Engineer: The target is an HNH domain-containing protein from Chryseobacterium artocarpi: MDSPEWKAKRQLVFERDENLCQECKSAPAFHVHHLTYANIFNEKLEDLLSVCAECHSKIHHQELMDKINSLKERK

The starting antibody Fv, numbered sequentially along each chain, is: VH: EVQLQESGPSLVKPSQTLSLTCSVTGVSITSHAGNWIRKFPGNKFEYMGYILNPVNIKYNPSLKSRISFTRDTSKNQFYLKLNSVTTEDTATYYCAIGKGAIWGAGTTVTVSS VL: DVVMTQSPVSLPVSLGDQASISCRSSQSLLAGYGRNFLHWFLQKPGQSPKLLIYKASNRESGVPDRFSGSGSGTDFTFKISRVEAEDLGVYFCFQNYANPYTFGGGTKLEIK

Modelled complex:
């Protein structure tokens, strides 16, 4: 995550996205979100998305709720 | 509560520059793209563009030669300038933030001699 | 420019009827991973536009569940399952996929 290669890739994603959140198209980007983890140690730019703080928080919250609901259904 | 208010002249003469202000309360403009939209007579909307910050601005290409956006974060305001107006620029002008969820009330600008 | 074609232009209905509005775009609005950058607004007389549906099918907070959106790519549909008097106004689709962002021509919902 903190490697020079990741930092350079993160910057390329922000430049591609013109610093605009690509989830809402309505706020400046602060995070890079993985659309898939299939290539986590060799991330392709097409699998990465600039996101604002609000969208990042919403995605994280939804992922947490999905995990909780999945555990409830297993029981 | 988040509120937006447009302000500026209601009448502008042809060839002059239209200047509008969007005043934002309840949220920092640094957290949102500042959008300008206008509605012509006949219910036709035109998206004019957005300002994210001074170096990330997107204009509608049809307006690019005449339009500029700026902002003042200390006043929590963002601005529209439209040069060389004609009667075809007569419209109600709106500012908006968020996913287009929060709009100002709109200000009607008439371009007439 | 992406052309957004709405139909019908005018939609007279009785209270309690279902209403259905079509929006077709001249190019796909589908980004990767199922993200359609198509939104629906209502402008009631004398008011500012109000966002109802974002990214094709998501209701904005506070929007009643009688409003829904569907579709993907170039063909999108907005529905009201049971029209109420407060639903009067002009409905617009809007794309923010490609610059310049563009609106449809509007559909005026009229109560008979």
């Amino acid at each position: 995550m903190d490697s020079p290669e990741w930092k350079a890739k993160r910057q390329l994603v922000f430049e591609r996205d013109e610093n605009l959140c690509q989830e809402c198209k309505s706020a400046p980007a602060f995070h890079v979100h993985h659309l898939t983890y299939a290539n986590i140690f060799n991330e392709k730019l097409e699998d990465l998305l600039s996101v604002c703080a609000e969208c990042h928080s919403k995605i994280h919250h939804q992922e947490l709720m999905d995990k909780i609901n999945s555990l409830k259904e297993r029981k | 509560e988040v509120q937006l208010q447009e302000s500026g002249p209601s009448l502008v003469k042809p060839s002059q520059t239209l200047s509008l202000t969007c005043s934002v309360t309840g949220v920092s403009i640094t957290s949102h793209a500042g959008n300008w939209i206008r509605k012509f007579p006949g219910n036709k909307f035109e998206y004019m563009g957005y300002i994210l910050n001074p170096v990330n601005i997107k204009y509608n290409p049809s307006l690019k030669s005449r339009i500029s956006f700026t902002r003042d974060t200390s006043k929590n305001q963002f601005y529209l300038k439209l040069n060389s107006v004609t009667t075809e620029d007569t419209a109600t002008y709106y500012c908006a933030i968020g996913k287009g969820a929060i709009w100002g009330a709109g200000t009607t600008v008439t371009v007439s001699s | 420019d992406v052309v957004m074609t709405q139909s019908p232009v005018s939609l007279p209905v009785s209270l309690g009827d279902q209403a259905s509005i079509s929006c077709r775009s001249s190019q796909s609005l589908l980004a990767g991973y199922g993200r359609n950058f198509l939104h629906w607004f209502l402008q009631k007389p004398g008011q500012s536009p109000k966002l109802l549906i974002y990214k094709a099918s998501n209701r904005e907070s506070g929007v009643p569940d009688r409003f829904s959106g569907s579709g993907s790519g170039t063909d999108f549909t907005f529905k009201i399952s049971r029209v109420e008097a407060e639903d009067l106004g002009v409905y617009f689709c809007f794309q923010n996929y490609a610059n310049p962002y563009t609106f449809g021509g509007g559909t005026k919902l009229e109560i008979k």

Analyst: Every structure and binding change discussed here is a computational prediction, not a measurement.

Engineer: The first round is heavy-chain L52F. In CDR-H2, the leucine rests against target N19, L20, A27 and P28. What does phenylalanine do?

Analyst: It is predicted to weaken binding greatly, and no reliable bound arrangement emerges. The rigid, larger ring may not fit the space that leucine fills.

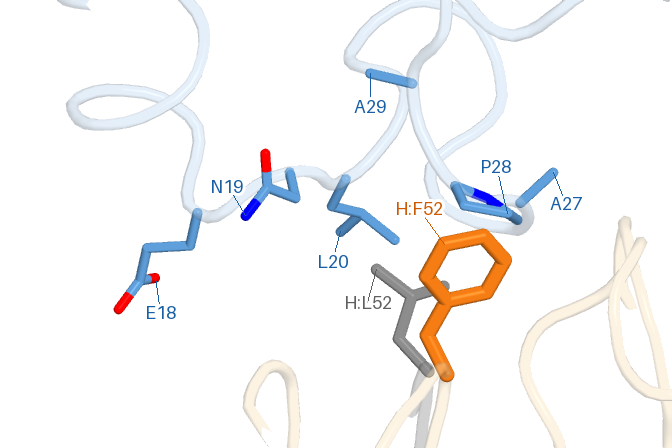
Heavy-chain L52F is overlaid on the earlier pose near target N19, L20, A27 and P28, with the old side chain gray, the new one orange and target residues blue. Only one of the repeated predictions is pictured each time, with dashes for its possible hydrogen bonds; the discussion ignores those that don't recur across predictions.

Engineer: What about light-chain R35L? This CDR-L1 arginine hydrogen-bonds to the backbone of target Q22 and touches target L49.

Analyst: Computed binding goes down sharply, leaving the antibody's placement uncertain. Leucine keeps some hydrophobic surface, but probably lacks the reach and polar tip that suit this site.

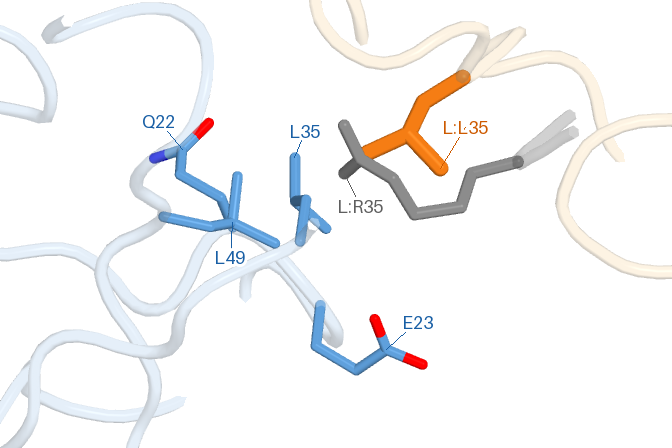
Light-chain R35L is shown with target Q22, E23, L35 and L49.

Engineer: Heavy-chain G34L replaces a CDR-H1 glycine with no consistent target contact. How does it fare?

Analyst: The substitution is predicted to strengthen binding and joins the baseline. Leucine makes no consistent contact either, and heavy-chain L52 loses its contact with target A27, so the contacts do not explain the gain.

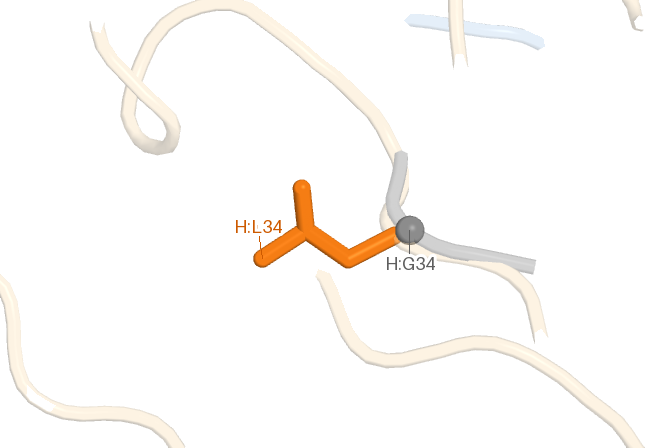
Heavy-chain G34L is shown with no target residue near enough to draw.

Engineer: In CDR-H2, heavy-chain N56 lies against target N19 and hydrogen-bonds to it. What happens with N56L?

Analyst: Computed binding goes down. Leucine still touches target N19, but its side chain cannot form the amide's hydrogen bond, which likely accounts for the loss.

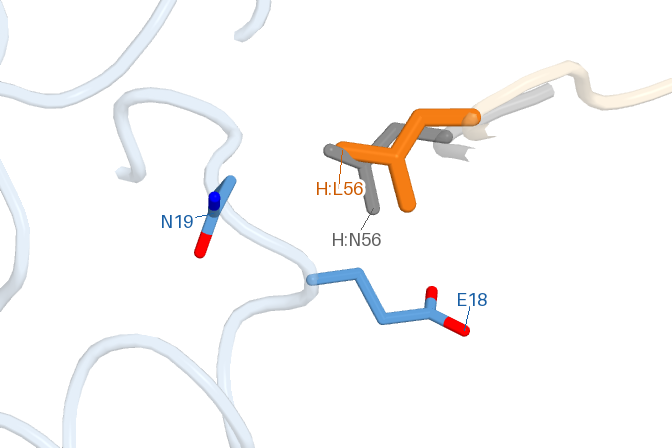
Heavy-chain N56L appears beside target E18 and N19.

Engineer: And light-chain F37L, where the CDR-L1 phenylalanine sits against target K25?

Analyst: That is predicted to weaken binding severely, with no dependable picture of the complex. A flat ring offers a broad face to lysine's hydrocarbon stem, and branched leucine may be a poor replacement.

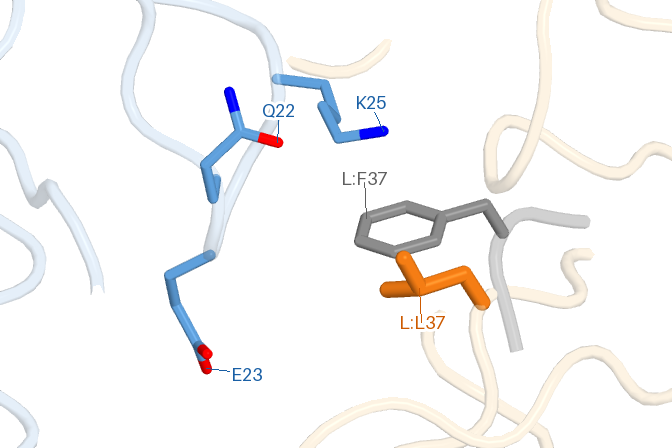
Light-chain F37L is drawn with target Q22, E23 and K25.

Engineer: Heavy-chain H32, in CDR-H1, only grazes target S26, A27 and P28. What does H32Y do?

Analyst: Computed binding stays about level, so the baseline keeps histidine. Tyrosine skims the same residues, suggesting that neither ring contributes much directly.

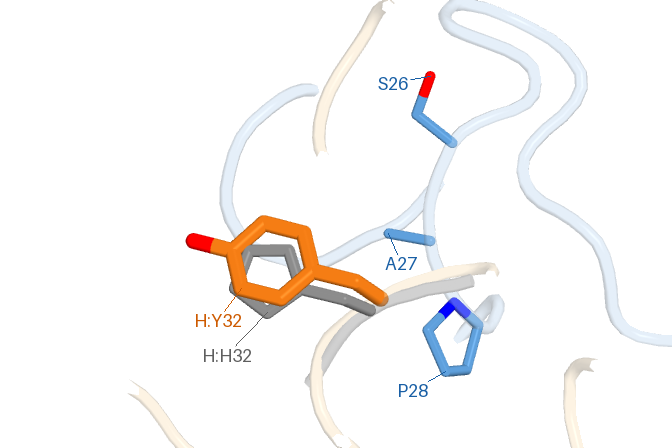
Heavy-chain H32Y is shown near target S26, A27 and P28.

Engineer: Back at the phenylalanine against target K25, what comes of light-chain F37N?

Analyst: Computed binding goes far down, and the bound geometry cannot be trusted. With both polar asparagine and hydrophobic leucine faring badly, the ring's size and shape seem to matter.

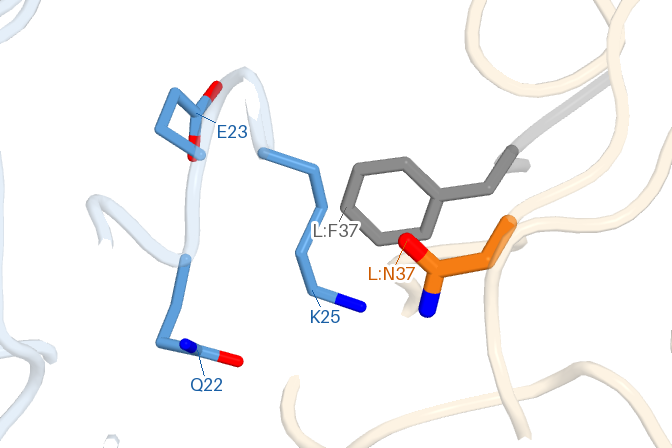
Light-chain F37N appears with target Q22, E23 and K25.

Engineer: Heavy-chain A33, in CDR-H1, nestles against target S26, and their backbones share a hydrogen bond. How about A33Q?

Analyst: It is predicted to weaken binding. Glutamine keeps both interactions, and light-chain Y97 gains a backbone hydrogen bond to target K25. However, heavy-chain L52 loses touch with target N19, and heavy-chain K99 loses a backbone hydrogen bond to target S26. The longer side chain may nudge the neighboring loops out of position.

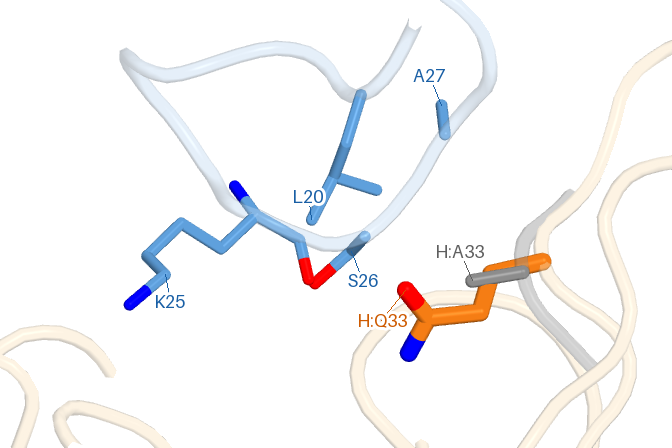
Heavy-chain A33Q is drawn among target L20, K25, S26 and A27.

Engineer: Heavy-chain A33S/light-chain R35G changes both the alanine against target S26 and the arginine that reaches target Q22 in the starting design. What is the result?

Analyst: Together they are predicted to weaken binding greatly, and no credible docked arrangement results. Losing the arginine is a plausible cause given light-chain R35L, but this round cannot separate the two substitutions.

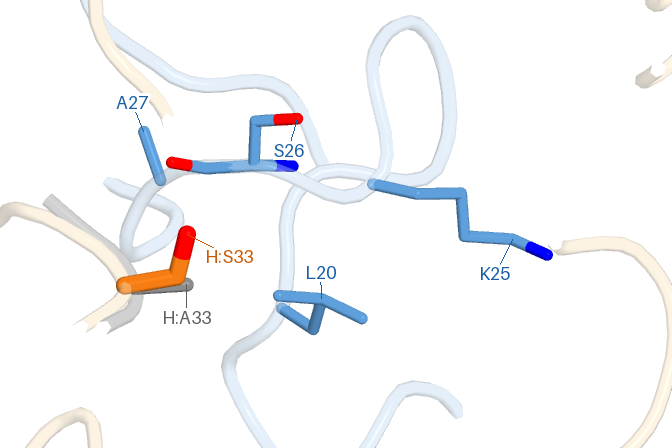
Heavy-chain A33S is overlaid on the earlier pose beside target L20, K25, S26 and A27.

Engineer: Light-chain G32, in CDR-L1, has no lasting contact with the target. What follows from G32W?

Analyst: Computed binding goes up, and this becomes the baseline. Tryptophan lies against target R16, L35, E46 and L49, while light-chain Y33 now meets target Q22 and hydrogen-bonds to its backbone and side chain. In exchange, target N19 loses its contact with heavy-chain L52 and its hydrogen bond with heavy-chain N56, and light-chain R35 gives up its bond to target Q22. Covering the leucines and the stems of the charged residues, together with the new hydrogen bonds, probably outweighs those losses.

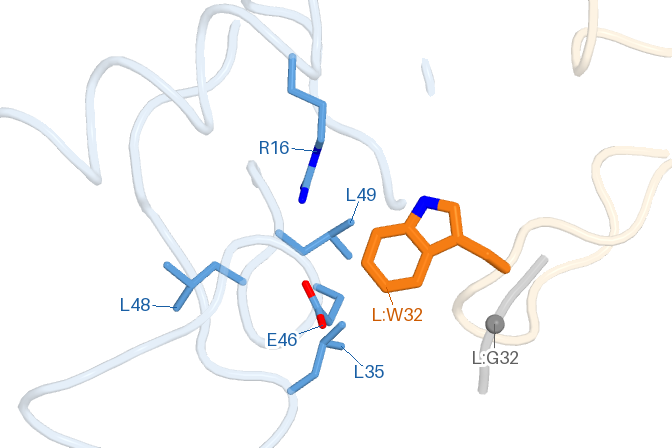
Light-chain G32W is shown with target R16, L35, E46, L48 and L49.

Engineer: Light-chain Y97G removes a CDR-L3 ring from a residue that just brushes target K25. How does that compare?

Analyst: Predicted binding is essentially unchanged, and tyrosine stays. Glycine has the same marginal contact, so the ring appears to add little.

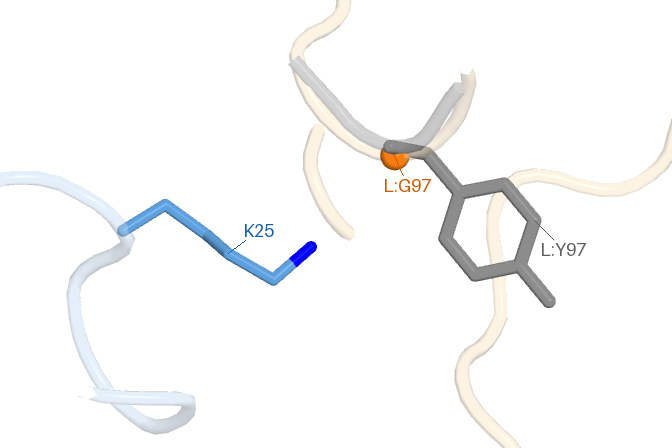
Light-chain Y97G appears near target K25.

Engineer: Heavy-chain L52 now rests on target L20 and P28. What about L52G?

Analyst: Computed binding goes down steeply. Glycine holds no stable contact, although heavy-chain N56 gains a hydrogen bond to the backbone of target E18. Taken with the phenylalanine result, this suggests that the hydrophobic patch needs filling by something about leucine's size.

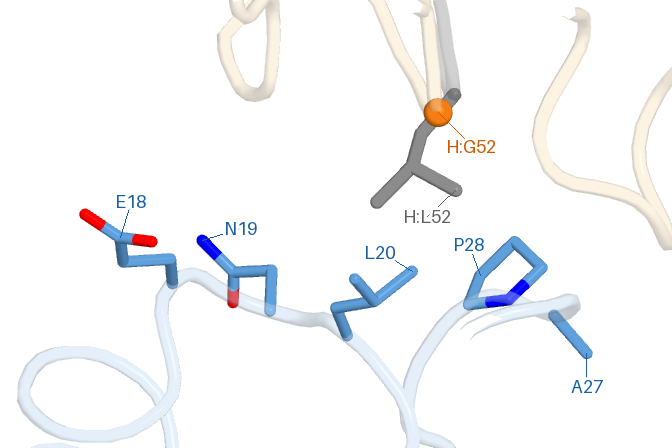
Heavy-chain L52G is drawn with target E18, N19, L20, A27 and P28.

Engineer: Consider heavy-chain S31N/K99Y. The CDR-H1 serine skims target A27 and P28, while the CDR-H3 lysine makes a backbone hydrogen bond to target S26 and sits near the similarly charged target K58. What happens?

Analyst: The pair is predicted to weaken binding. Asparagine remains peripheral, while tyrosine keeps the backbone bond and leans on target C24 and S26. Heavy-chain L52 regains target A27, and heavy-chain N56 trades its contact with target N19 for a hydrogen bond to the backbone of target E18. Removing a charge repulsion would ordinarily help, so the contacts offer no clear explanation, and neither substitution can be blamed alone.

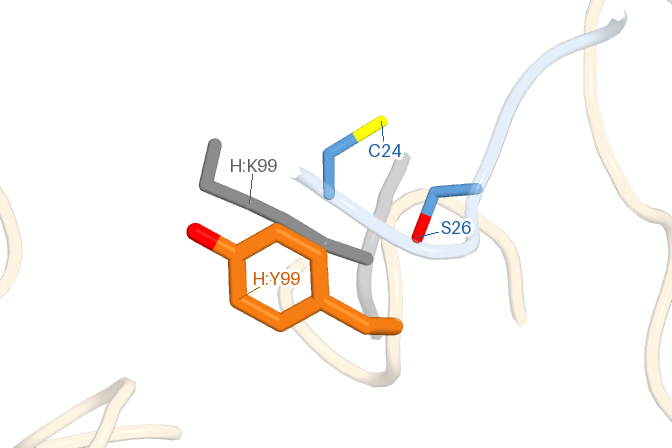
Heavy-chain K99Y is shown beside target C24 and S26.

Engineer: In CDR-L3, light-chain Y101 makes glancing contact with target L20. What does Y101F change?

Analyst: Computed binding hardly moves, and the baseline stands. Without the hydroxyl, that faint contact fades, apparently at little cost.

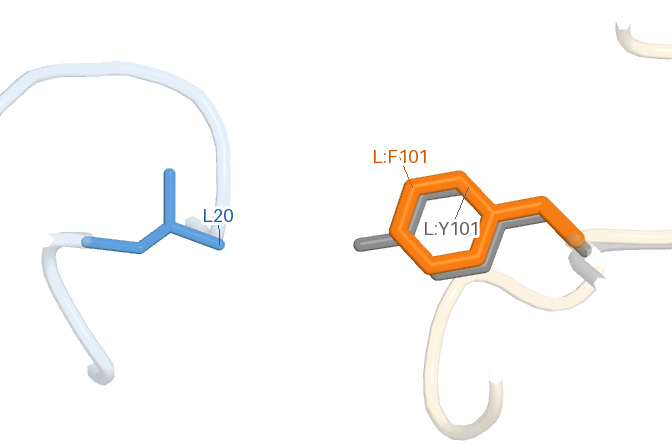
Light-chain Y101F appears with target L20.

Engineer: And heavy-chain S31L, at the serine on the fringe of target A27 and P28?

Analyst: Binding is predicted to stay much the same, so serine remains. Leucine also only grazes those residues, probably burying too little surface to matter.

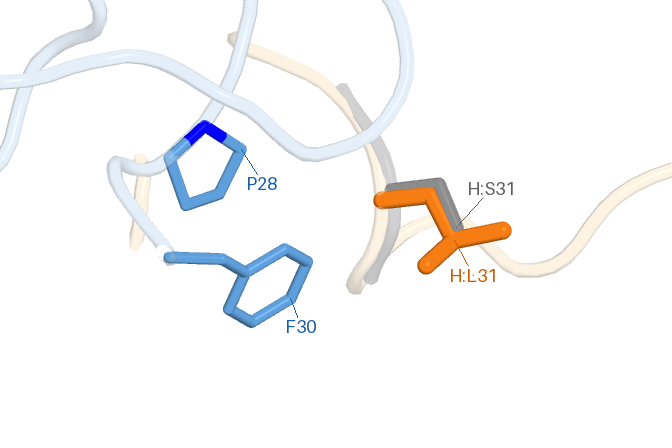
Heavy-chain S31L is drawn near target P28 and F30.

Engineer: Light-chain W32L replaces the tryptophan lying across target R16, L35, E46 and L49. How does leucine do?

Analyst: Computed binding goes down. Leucine merely brushes target E46, and light-chain Y33 loses its contact and hydrogen bonds with target Q22. Light-chain R35 returns to the backbone of target Q22 and to target L49. The broad indole seems both to cover this patch and to support the neighboring tyrosine's position, as neither glycine nor leucine does.

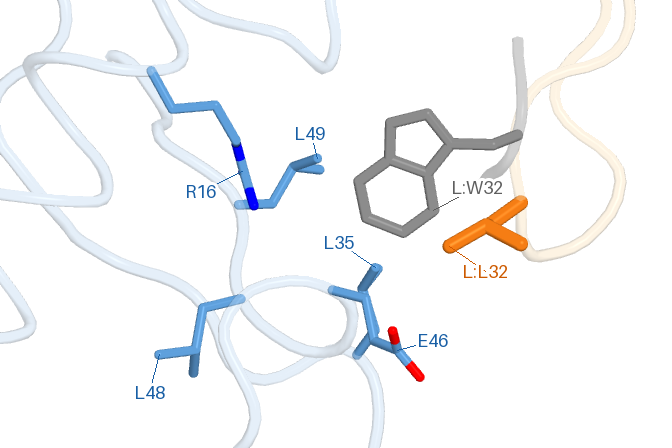
Light-chain W32L is shown with target R16, L35, E46, L48 and L49.

Engineer: What about heavy-chain V55E/light-chain N96L? The CDR-H2 valine has no regular target contact, and the CDR-L3 asparagine lies against target K25 with a backbone hydrogen bond to it.

Analyst: This pair is predicted to strengthen binding, and both enter the baseline. Glutamate makes no regular contact either, leucine keeps both interactions with target K25, and heavy-chain N56 recovers its hydrogen bond to target N19. Leucine may suit the lysine's stem better, or glutamate may adjust CDR-H2, but their effects cannot be told apart.

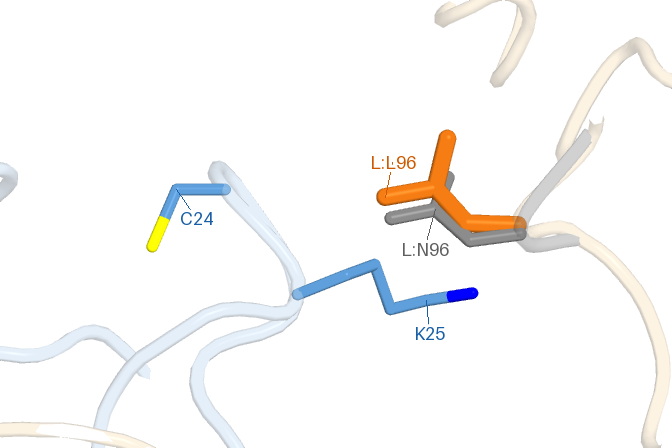
Light-chain N96L appears beside target C24 and K25.

Engineer: Which design comes out best overall?

Analyst: The one carrying heavy-chain G34L/V55E and light-chain G32W/N96L. Its computed binding is far stronger than the starting design's, with moderate confidence in the predicted interface.

Its sequence is: VH: EVQLQESGPSLVKPSQTLSLTCSVTGVSITSHALNWIRKFPGNKFEYMGYILNPENIKYNPSLKSRISFTRDTSKNQFYLKLNSVTTEDTATYYCAIGKGAIWGAGTTVTVSS VL: DVVMTQSPVSLPVSLGDQASISCRSSQSLLAWYGRNFLHWFLQKPGQSPKLLIYKASNRESGVPDRFSGSGSGTDFTFKISRVEAEDLGVYFCFQLYANPYTFGGGTKLEIK

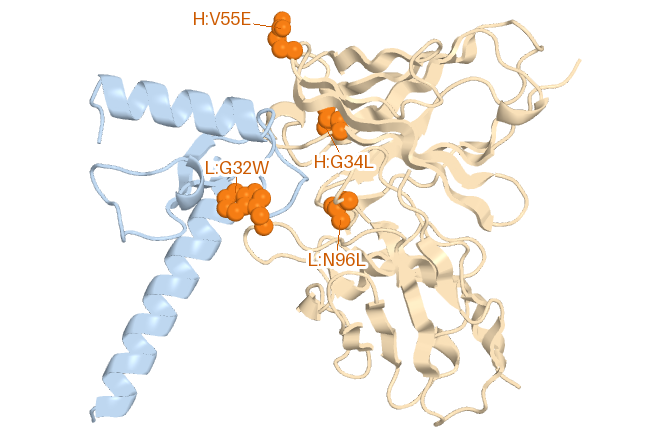
The whole final complex shows the target in pale blue and the binder in pale orange, with side chains that differ from the start as orange spheres.

Engineer: So what does this target want from a binder?

Analyst: The predictions favor closely fitted side chains around the target's loop residues from E18 to P28. That means leucine at heavy-chain 52 against target L20 and P28, phenylalanine at light-chain 37 against target E23 and K25, and a small residue such as alanine at heavy-chain 33 beside target S26. Tryptophan at light-chain 32 extends the interface over target R16, L35 and E46, with light-chain Y33 hydrogen-bonding to target Q22.

They also favor polar partners: asparagine at heavy-chain 56 for target N19, and arginine at light-chain 35, which ends up in a salt bridge with target E23. Light-chain K55 pairs with target E23 too, heavy-chain K58 pairs with target E18, and heavy-chain Y50 touches target L20, though no round tests these. Leucine at heavy-chain 34 appears to help indirectly, while heavy-chain E55 and light-chain L96 are supported only as a pair.

The substitutions to avoid, by these predictions, are glycine or phenylalanine at heavy-chain 52, glutamine at heavy-chain 33, loss of the ring at light-chain 32 or 37, and loss of the polar group at light-chain 35 or heavy-chain 56. The single substitutions at the rim, at heavy-chain 31 and 32 and light-chain 97 and 101, leave computed binding about where it is.